The target is a DNA-binding response regulator from Methyloversatilis.

Target sequence: MEKGAHRTRRPLLLVIEPDFMVRRTIALVARDLDIADVHETSGSDAAASLLATASYDGVLVCIDDRGYALIEQLRSGRTLCSARTPLAVTMSSCGVEDVQRLRDLGIDHVLLRPFKVKAVLQALQMLSRARVDNAV

Starting minibinder sequence: MSEAQEAYRRYLEDGDPEAERQLALRAFRLLAQSLREDLGMSDEDVREILAEKLEDLGGEDDEEFELEEVLAR

Predicted starting complex, target first:
Amino acid sequence: MEKGAHRTRRPLLLVIEPDFMVRRTIALVARDLDIADVHETSGSDAAASLLATASYDGVLVCIDDRGYALIEQLRSGRTLCSARTPLAVTMSSCGVEDVQRLRDLGIDHVLLRPFKVKAVLQALQMLSRARVDNAV
Amino acid sequence: MSEAQEAYRRYLEDGDPEAERQLALRAFRLLAQSLREDLGMSDEDVREILAEKLEDLGGEDDEEFELEEVLAR
């Protein structure tokens, strides 16, 4: 019955999204579906401050607002998050150079604007996925 | 477990397209409710914002929602 549905503490996600309506929608969906608790912020600078004071189970980063620098900080272990913390990114456009850079940084979930609620659900699933242990 | 949480499980486990549609519709309804209740916006302003956001968050062509569907309780 509960195989794969582990009864751990609810994941805590950081959602960095400048568009208030998009950001609010993501947070509302995550909370309503009991997927995760969400901290919201509008930009990478404010996010850096939050990352200095809390550890997150997943982070949604907006590349358009200096997100690459933040991802590099996360991957280098210079935050309270694990260097392997699940990361998803949003971006307005994705060229060949972006694909390579995102791959090098260990990002394999990208939401290109405009993105559907389907993409939000997929990102939330990826970001909130905890490794299933034998027992909790 | 709510009906929405069950739809989410069916979406994740089975890829159920009806569950996917219901979850997307629910997301827009939650936004509409938050704009009205948390931000105190008028019905007219919510309608205008949602019309724009349905296009933005709708993404590709294979999911369409009528504004009245979203605004219905």

All structures and binding outcomes described here are computed rather than measured.

## E60A

The binder swap E60A leaves predicted affinity about where it starts. The glutamate sits in a loop and only grazes the target's K116, as does the alanine. Elsewhere, the binder's Q5 loses contact with the target's D34. An acid near a lysine can look useful, but this loose pairing appears to contribute little. The starting design remains the current lead.

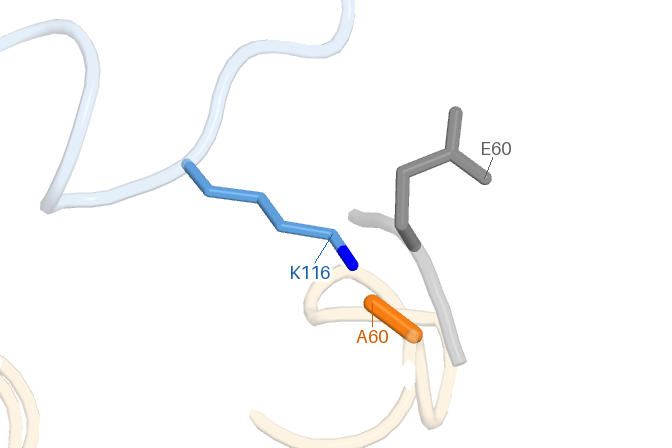
E60A beside the target's K116, with the old binder laid onto the new pose, the old side chain gray, the new one orange and the target residue blue. In every panel, a dashed line is a polar contact in that particular model; the description keeps to bonds found in a majority of the models.

## E60Q

With E60Q at the same loop position, the modelled interaction is essentially unchanged. Glutamine keeps the shape of glutamate without its charge, and it too just brushes the target's K116. The binder's D61 gains a salt bridge to that lysine, while its Q5 comes away from the target's D34. The swap is not kept.

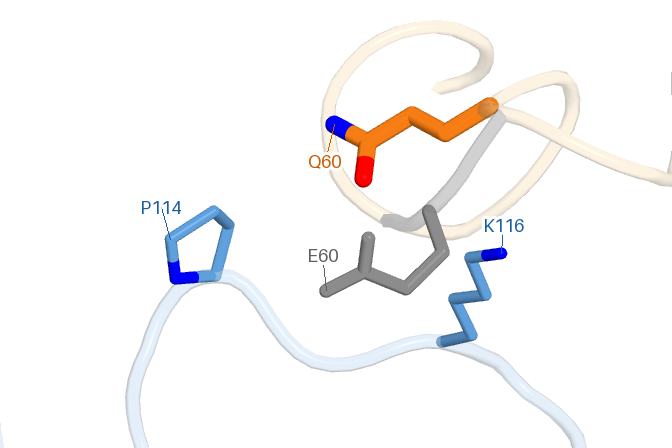
E60Q near the target's P114 and K116, with the old binder overlaid on the new pose.

## D56E

Lengthening an acid in the binder's third helix, D56E, makes no real difference to predicted affinity. Aspartate lightly touches the target's P114 and F115, and glutamate only skims P114. Neither target side chain offers a complementary charge, which may be why the extra reach goes unused. The current lead stands.

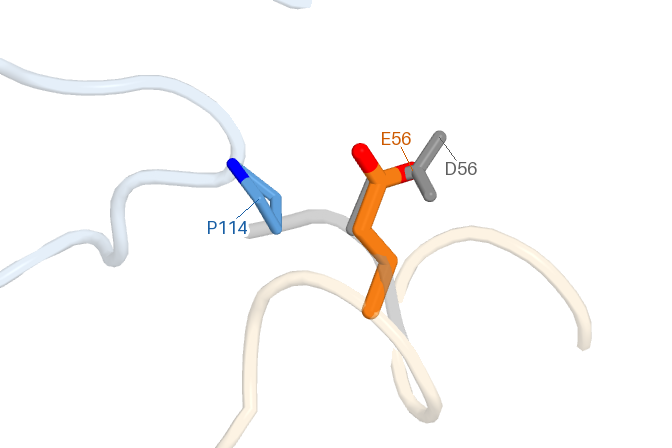
D56E next to the target's P114.

## A27E

The modelled interaction gets far weaker with A27E, in the binder's second helix. Alanine rests against the target's V117, whereas the mutant cannot be placed reliably, so its contacts are unknown. A likely explanation is that a larger, charged side chain fits poorly against this nonpolar surface, where it would have to shed its water. Alanine stays.

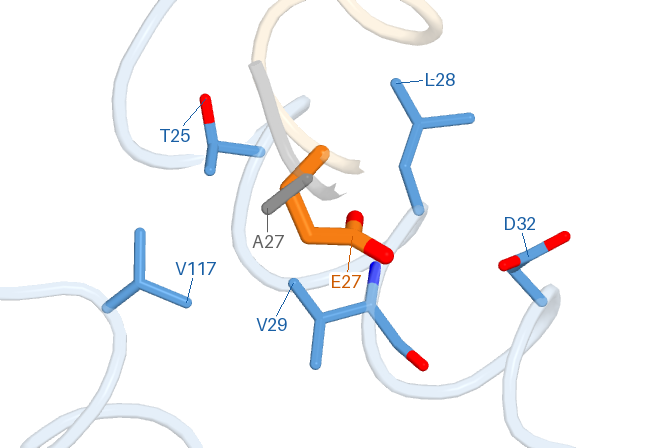
A27E with the target's T25, L28, V29, D32 and V117.

## K53F

Predicted affinity rises with K53F, in the binder's third helix. Lysine forms a salt bridge with the target's D19 and lies against its M21. Phenylalanine gives up the bridge and covers both M21 and V22 on the target.

Other contacts go too: the binder's L57 loses its packing with the target's V22 and its backbone hydrogen bond to the target's V117, and the binder's Q5 leaves the target's D34. Burying a ring against two hydrophobic side chains apparently outweighs these losses. This mutant becomes the current lead.

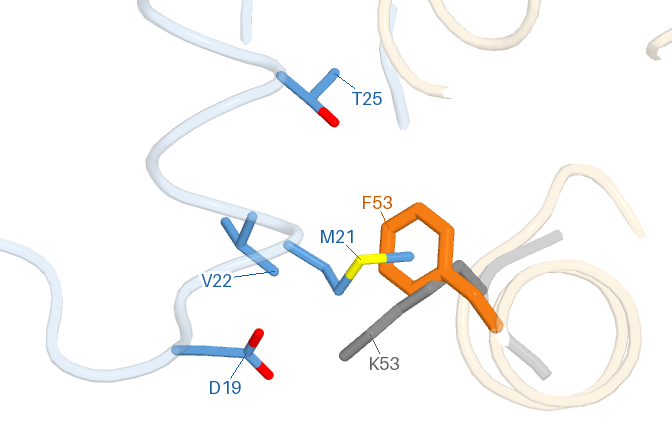
K53F among the target's D19, M21, V22 and T25.

## A4K

A4K, in the binder's first helix, leaves the modelled interaction about as strong as in the current lead. Alanine scarcely reaches the target's D32 and L33, while lysine makes a salt bridge with D32 and a hydrogen bond to its backbone. Meanwhile, the binder's Y8 loses its packing against the target's L121. That loss may offset the gain, or competing water may limit the value of the new bonds. The swap is dropped.

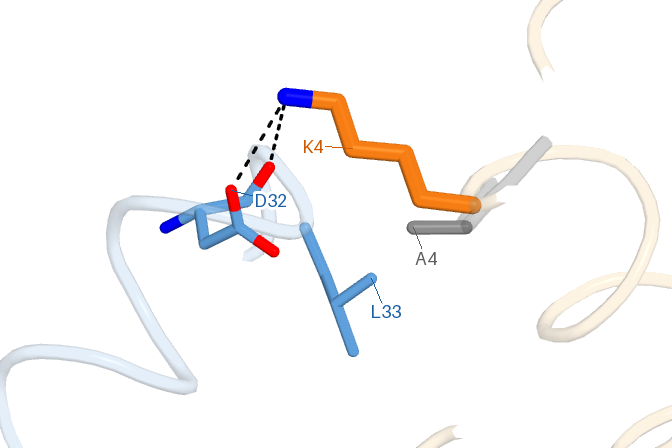
A4K beside the target's D32 and L33.

## F28W

Predicted affinity holds steady with F28W, in the binder's second helix. The larger ring turns a glancing touch on the target's V117 into close packing. The binder's L57 also settles on the target's P114, but its L31 parts from the target's L28. The added bulk seems to redistribute contact without improving the overall fit, and phenylalanine is retained.

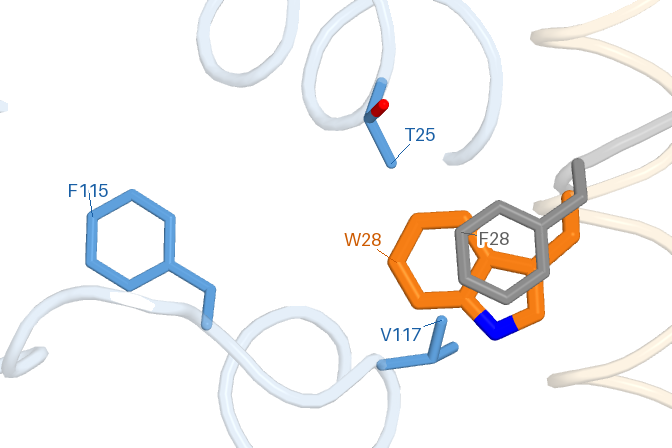
F28W with the target's T25, F115 and V117.

## S34A+G58D

The double mutant S34A+G58D weakens the modelled interaction. In the binder's second helix, S34 hydrogen-bonds to the target's R24 and leans on its L28; alanine lacks the hydroxyl and hardly touches either. In the binder's loop, G58 grazes the target's K116, while aspartate finds no lasting partner. The missing hydrogen bond or the loss of glycine's backbone freedom could be responsible. Neither swap is carried forward.

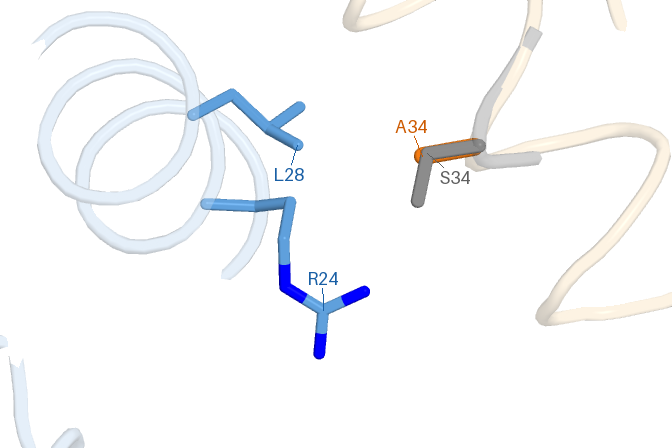
S34A near the target's R24 and L28.

## L23W+L39Y

With L23W+L39Y, both in the binder's second helix, predicted affinity falls sharply. Tryptophan keeps leucine's contacts with the target's L33 and L121, and tyrosine keeps the target's F20 while adding its R24. The binder's Q5 gains hydrogen bonds to the target backbone at L33 and D34, and the binder's R26 stops packing against the target's D32.

These contacts do not explain so large a drop. Bulky rings may strain sites suited to leucine, but the two swaps cannot be judged separately. The current lead is unchanged.

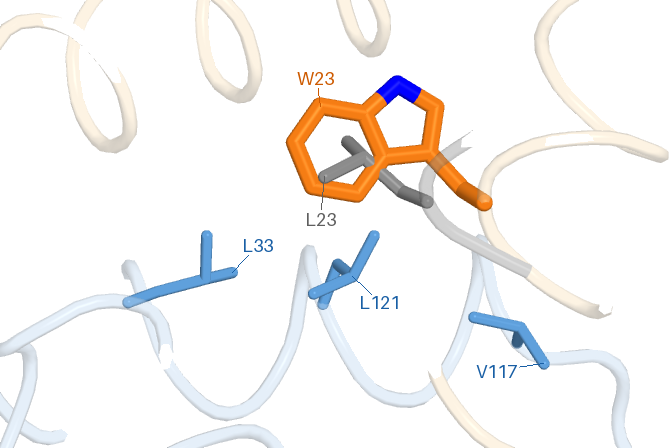
L23W with the target's L33, V117 and L121.

## D61Q

The loop swap D61Q makes the modelled interaction neither stronger nor weaker. Aspartate lies against the target's K116 and forms a salt bridge with it. Glutamine keeps the packing and hydrogen-bonds to the backbone of the target's V117. The binder's D62 takes over the bridge, and its E60 meets the target's P114. Neighboring acids in this loop seem able to stand in for one another. The swap is set aside.

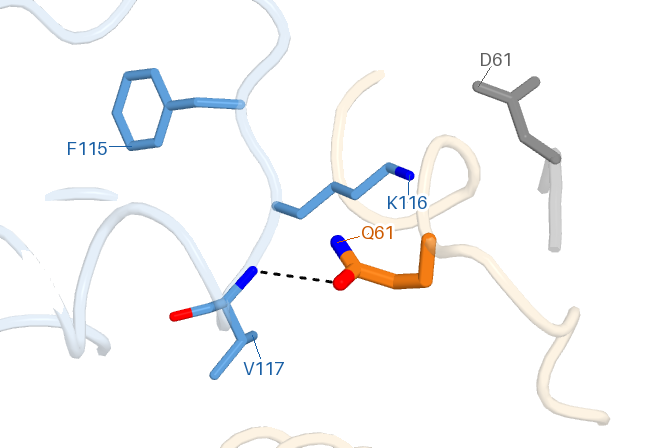
D61Q by the target's F115, K116 and V117, with the old binder superimposed on the new pose.

## L23F

Predicted affinity falls with the single swap L23F. Leucine reaches from the binder's second helix to the target's L33 and L121, whereas phenylalanine holds no consistent contact with the target. Both are hydrophobic, so shape is the probable difference: a branched side chain seems to fit where a flat, rigid ring does not. Leucine stays.

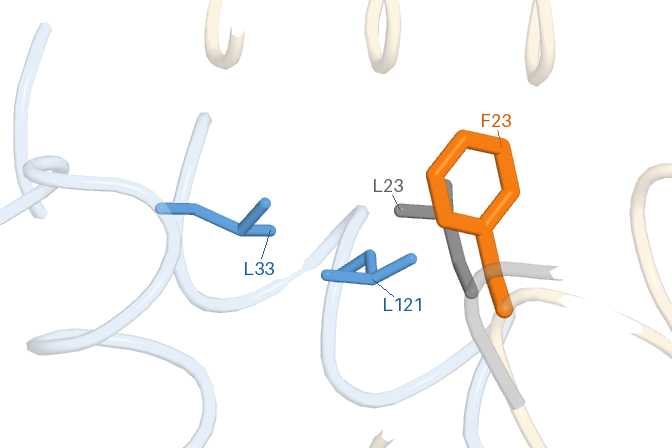
L23F near the target's L33 and L121.

## Y11H+L50M

Y11H+L50M has little effect on the modelled interaction. In the binder's first helix, Y11 rests on the target's L121, while the smaller histidine only brushes that residue and the target's K118. Binder position 50, in the third helix, is at the fringe of the target's M21 as either leucine or methionine. The tyrosine's packing appears dispensable in this pairing, and neither swap is adopted.

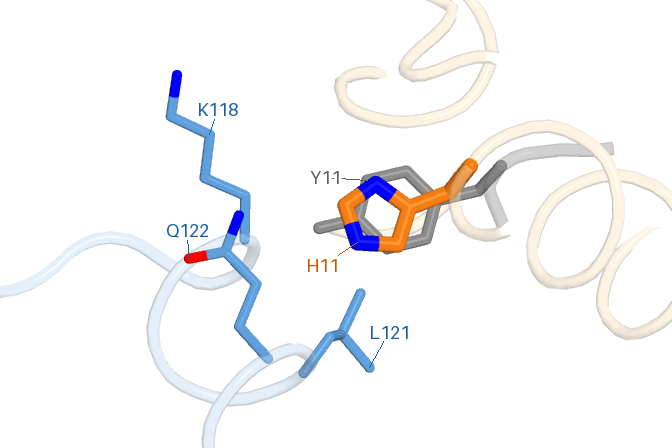
Y11H with the target's K118, L121 and Q122.

## Y11F+E60A

The modelled interaction gets much stronger with Y11F+E60A. Where tyrosine packs against only the target's L121, phenylalanine lies against its K118, L121 and Q122. The binder's Y8 also gains a hydrogen bond to the backbone of L121. In the binder's loop, A60 loses the faint contact that glutamate has with the target's K116.

Without its hydroxyl, the ring may settle more closely on the target helix at a lower cost in lost hydration. E60A alone is neutral in the starting design, which points toward Y11F, although that swap is not tested by itself. Both join K53F in the current lead.

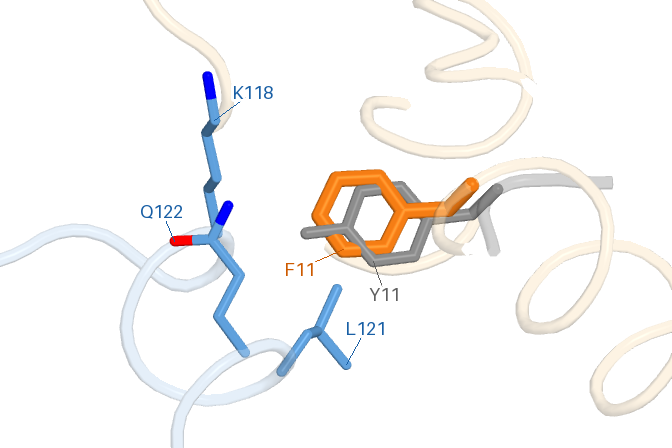
Y11F against the target's K118, L121 and Q122.

## F65D

F65D, in a loop of the binder, lowers predicted affinity. Neither residue makes a persistent contact with the target, so the interface offers no direct explanation. The phenylalanine might support the binder's own fold, or another negative charge might unsettle an already acidic stretch. The swap is discarded.

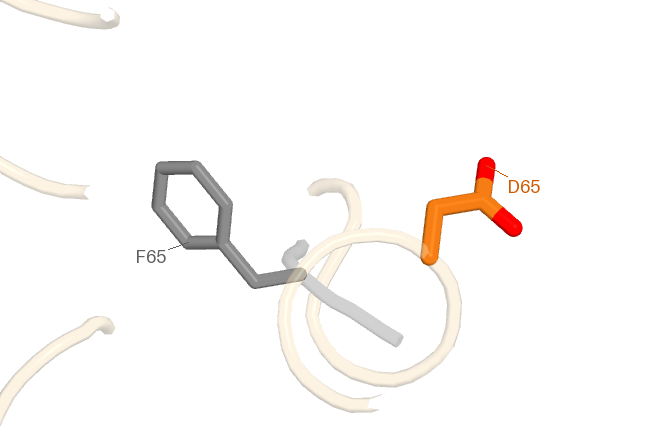
F65D, with no target residue near enough to be drawn.

## I49A

Trimming a side chain in the binder's third helix with I49A leaves predicted affinity much the same. Isoleucine presses on the target's M21, which alanine hardly reaches, and the binder's L35 gains contact with the target's F20. That new packing may compensate, or the binder's F53 may already cover the methionine well enough. The current lead keeps isoleucine.

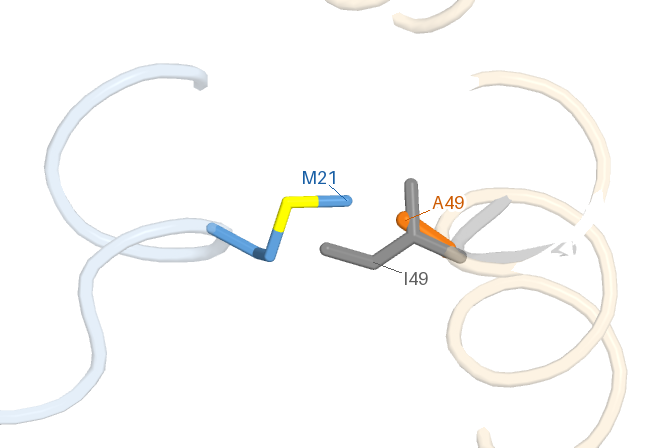
I49A beside the target's M21.

## D56F+G58K

The modelled interaction is weaker for D56F+G58K. In the binder's third helix, phenylalanine sits on the target's P114, which aspartate only skims, and elsewhere the binder's L35 picks up the target's F20. The lysine loses the loop glycine's light touch on the target's K116. Repulsion between the lysines or a less flexible loop could outweigh the added packing, though D56F may also carry a cost. Both swaps are left behind.

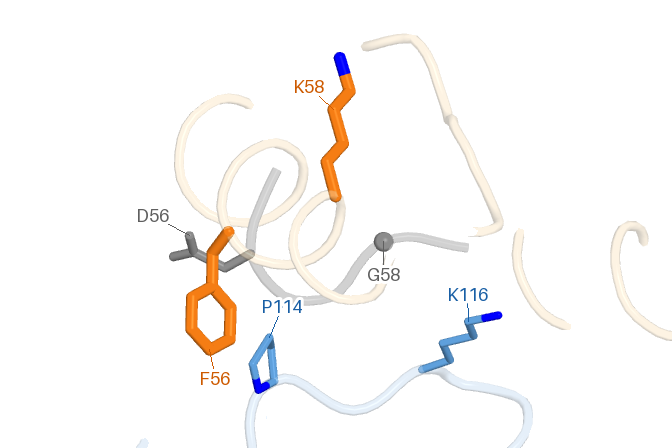
D56F+G58K near the target's P114 and K116.

## L57N

Predicted affinity hardly moves with L57N, in the binder's third helix. Leucine lies along the target's F115 and K116, while the polar asparagine makes only marginal contact with its V22, P114 and F115. The leucine's packing on this target loop therefore seems to add little. The current lead stays as it is.

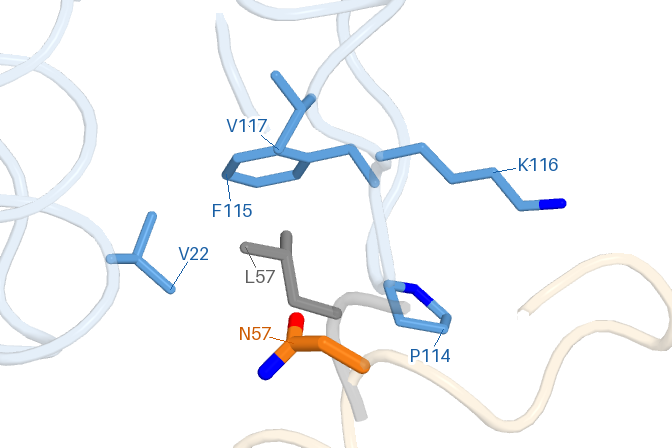
L57N with the target's V22, P114, F115, K116 and V117.

## E20D+L39T

A large fall in predicted affinity follows E20D+L39T, at opposite ends of the binder's second helix. Aspartate preserves glutamate's packing against the target's K118 and adds a salt bridge to it. Threonine, shorter and more polar than leucine, loses hold of the target's F20. Uncovering that aromatic ring is the more plausible cause, but no mutant isolates it. Neither swap is kept.

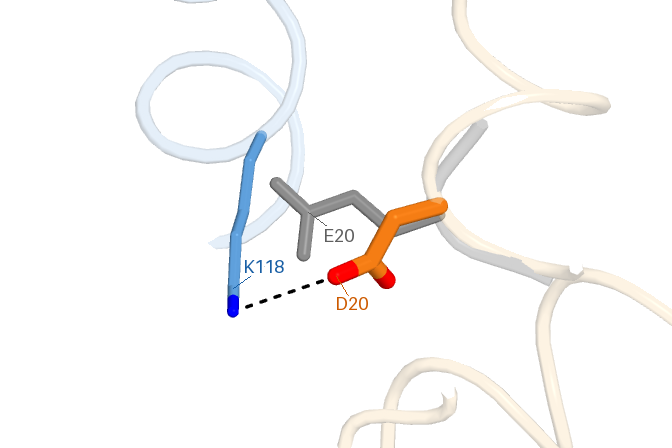
E20D next to the target's K118.

## F28H

With F28H, the modelled interaction stays about level. In the current lead, this second-helix phenylalanine rests on the target's V117, which histidine only grazes. Together with the earlier tryptophan mutant, this suggests that the position tolerates rings of differing size and polarity. The swap is not taken up.

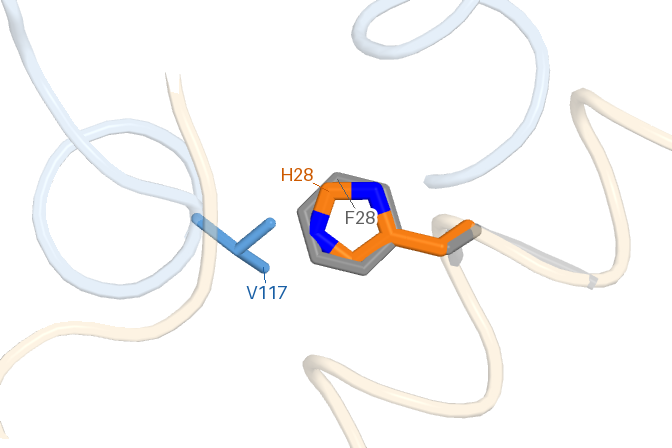
F28H beside the target's V117.

## The final design and the target's preferences

The best design overall is Y11F+K53F+E60A, with a confidently modelled interface and predicted affinity far above that of the start.

Final sequence: MSEAQEAYRRFLEDGDPEAERQLALRAFRLLAQSLREDLGMSDEDVREILAEFLEDLGGADDEEFELEEVLAR

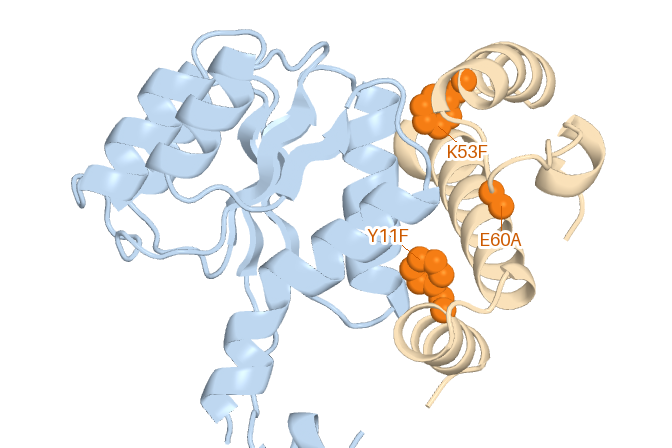
The whole final complex, with the target pale blue, the binder pale orange and the side chains of Y11F+K53F+E60A as orange spheres.

The predictions favor a binder that covers the target's nonpolar helical surfaces with side chains of matching shape. Phenylalanine suits binder position 53, over the target's M21 and V22, and probably position 11, against the target's K118, L121 and Q122. Along the binder's second helix, they favor a small residue at 27, facing the target's V117, and leucine at 23, against the target's L33 and L121. Paired swaps give less certain support for keeping the binder's L39 on the target's F20, its S34 bonded to the target's R24, and its loop glycine at 58.

Binder positions 4, 28, 49, 57, 60 and 61 tolerate the single swaps tried, and new salt bridges to the target's D32 or K116 bring no predicted gain. The predictions argue against a large charged residue at binder position 27, an aromatic ring at 23, and an acid in place of the binder's F65, even though that residue has no regular contact with the target.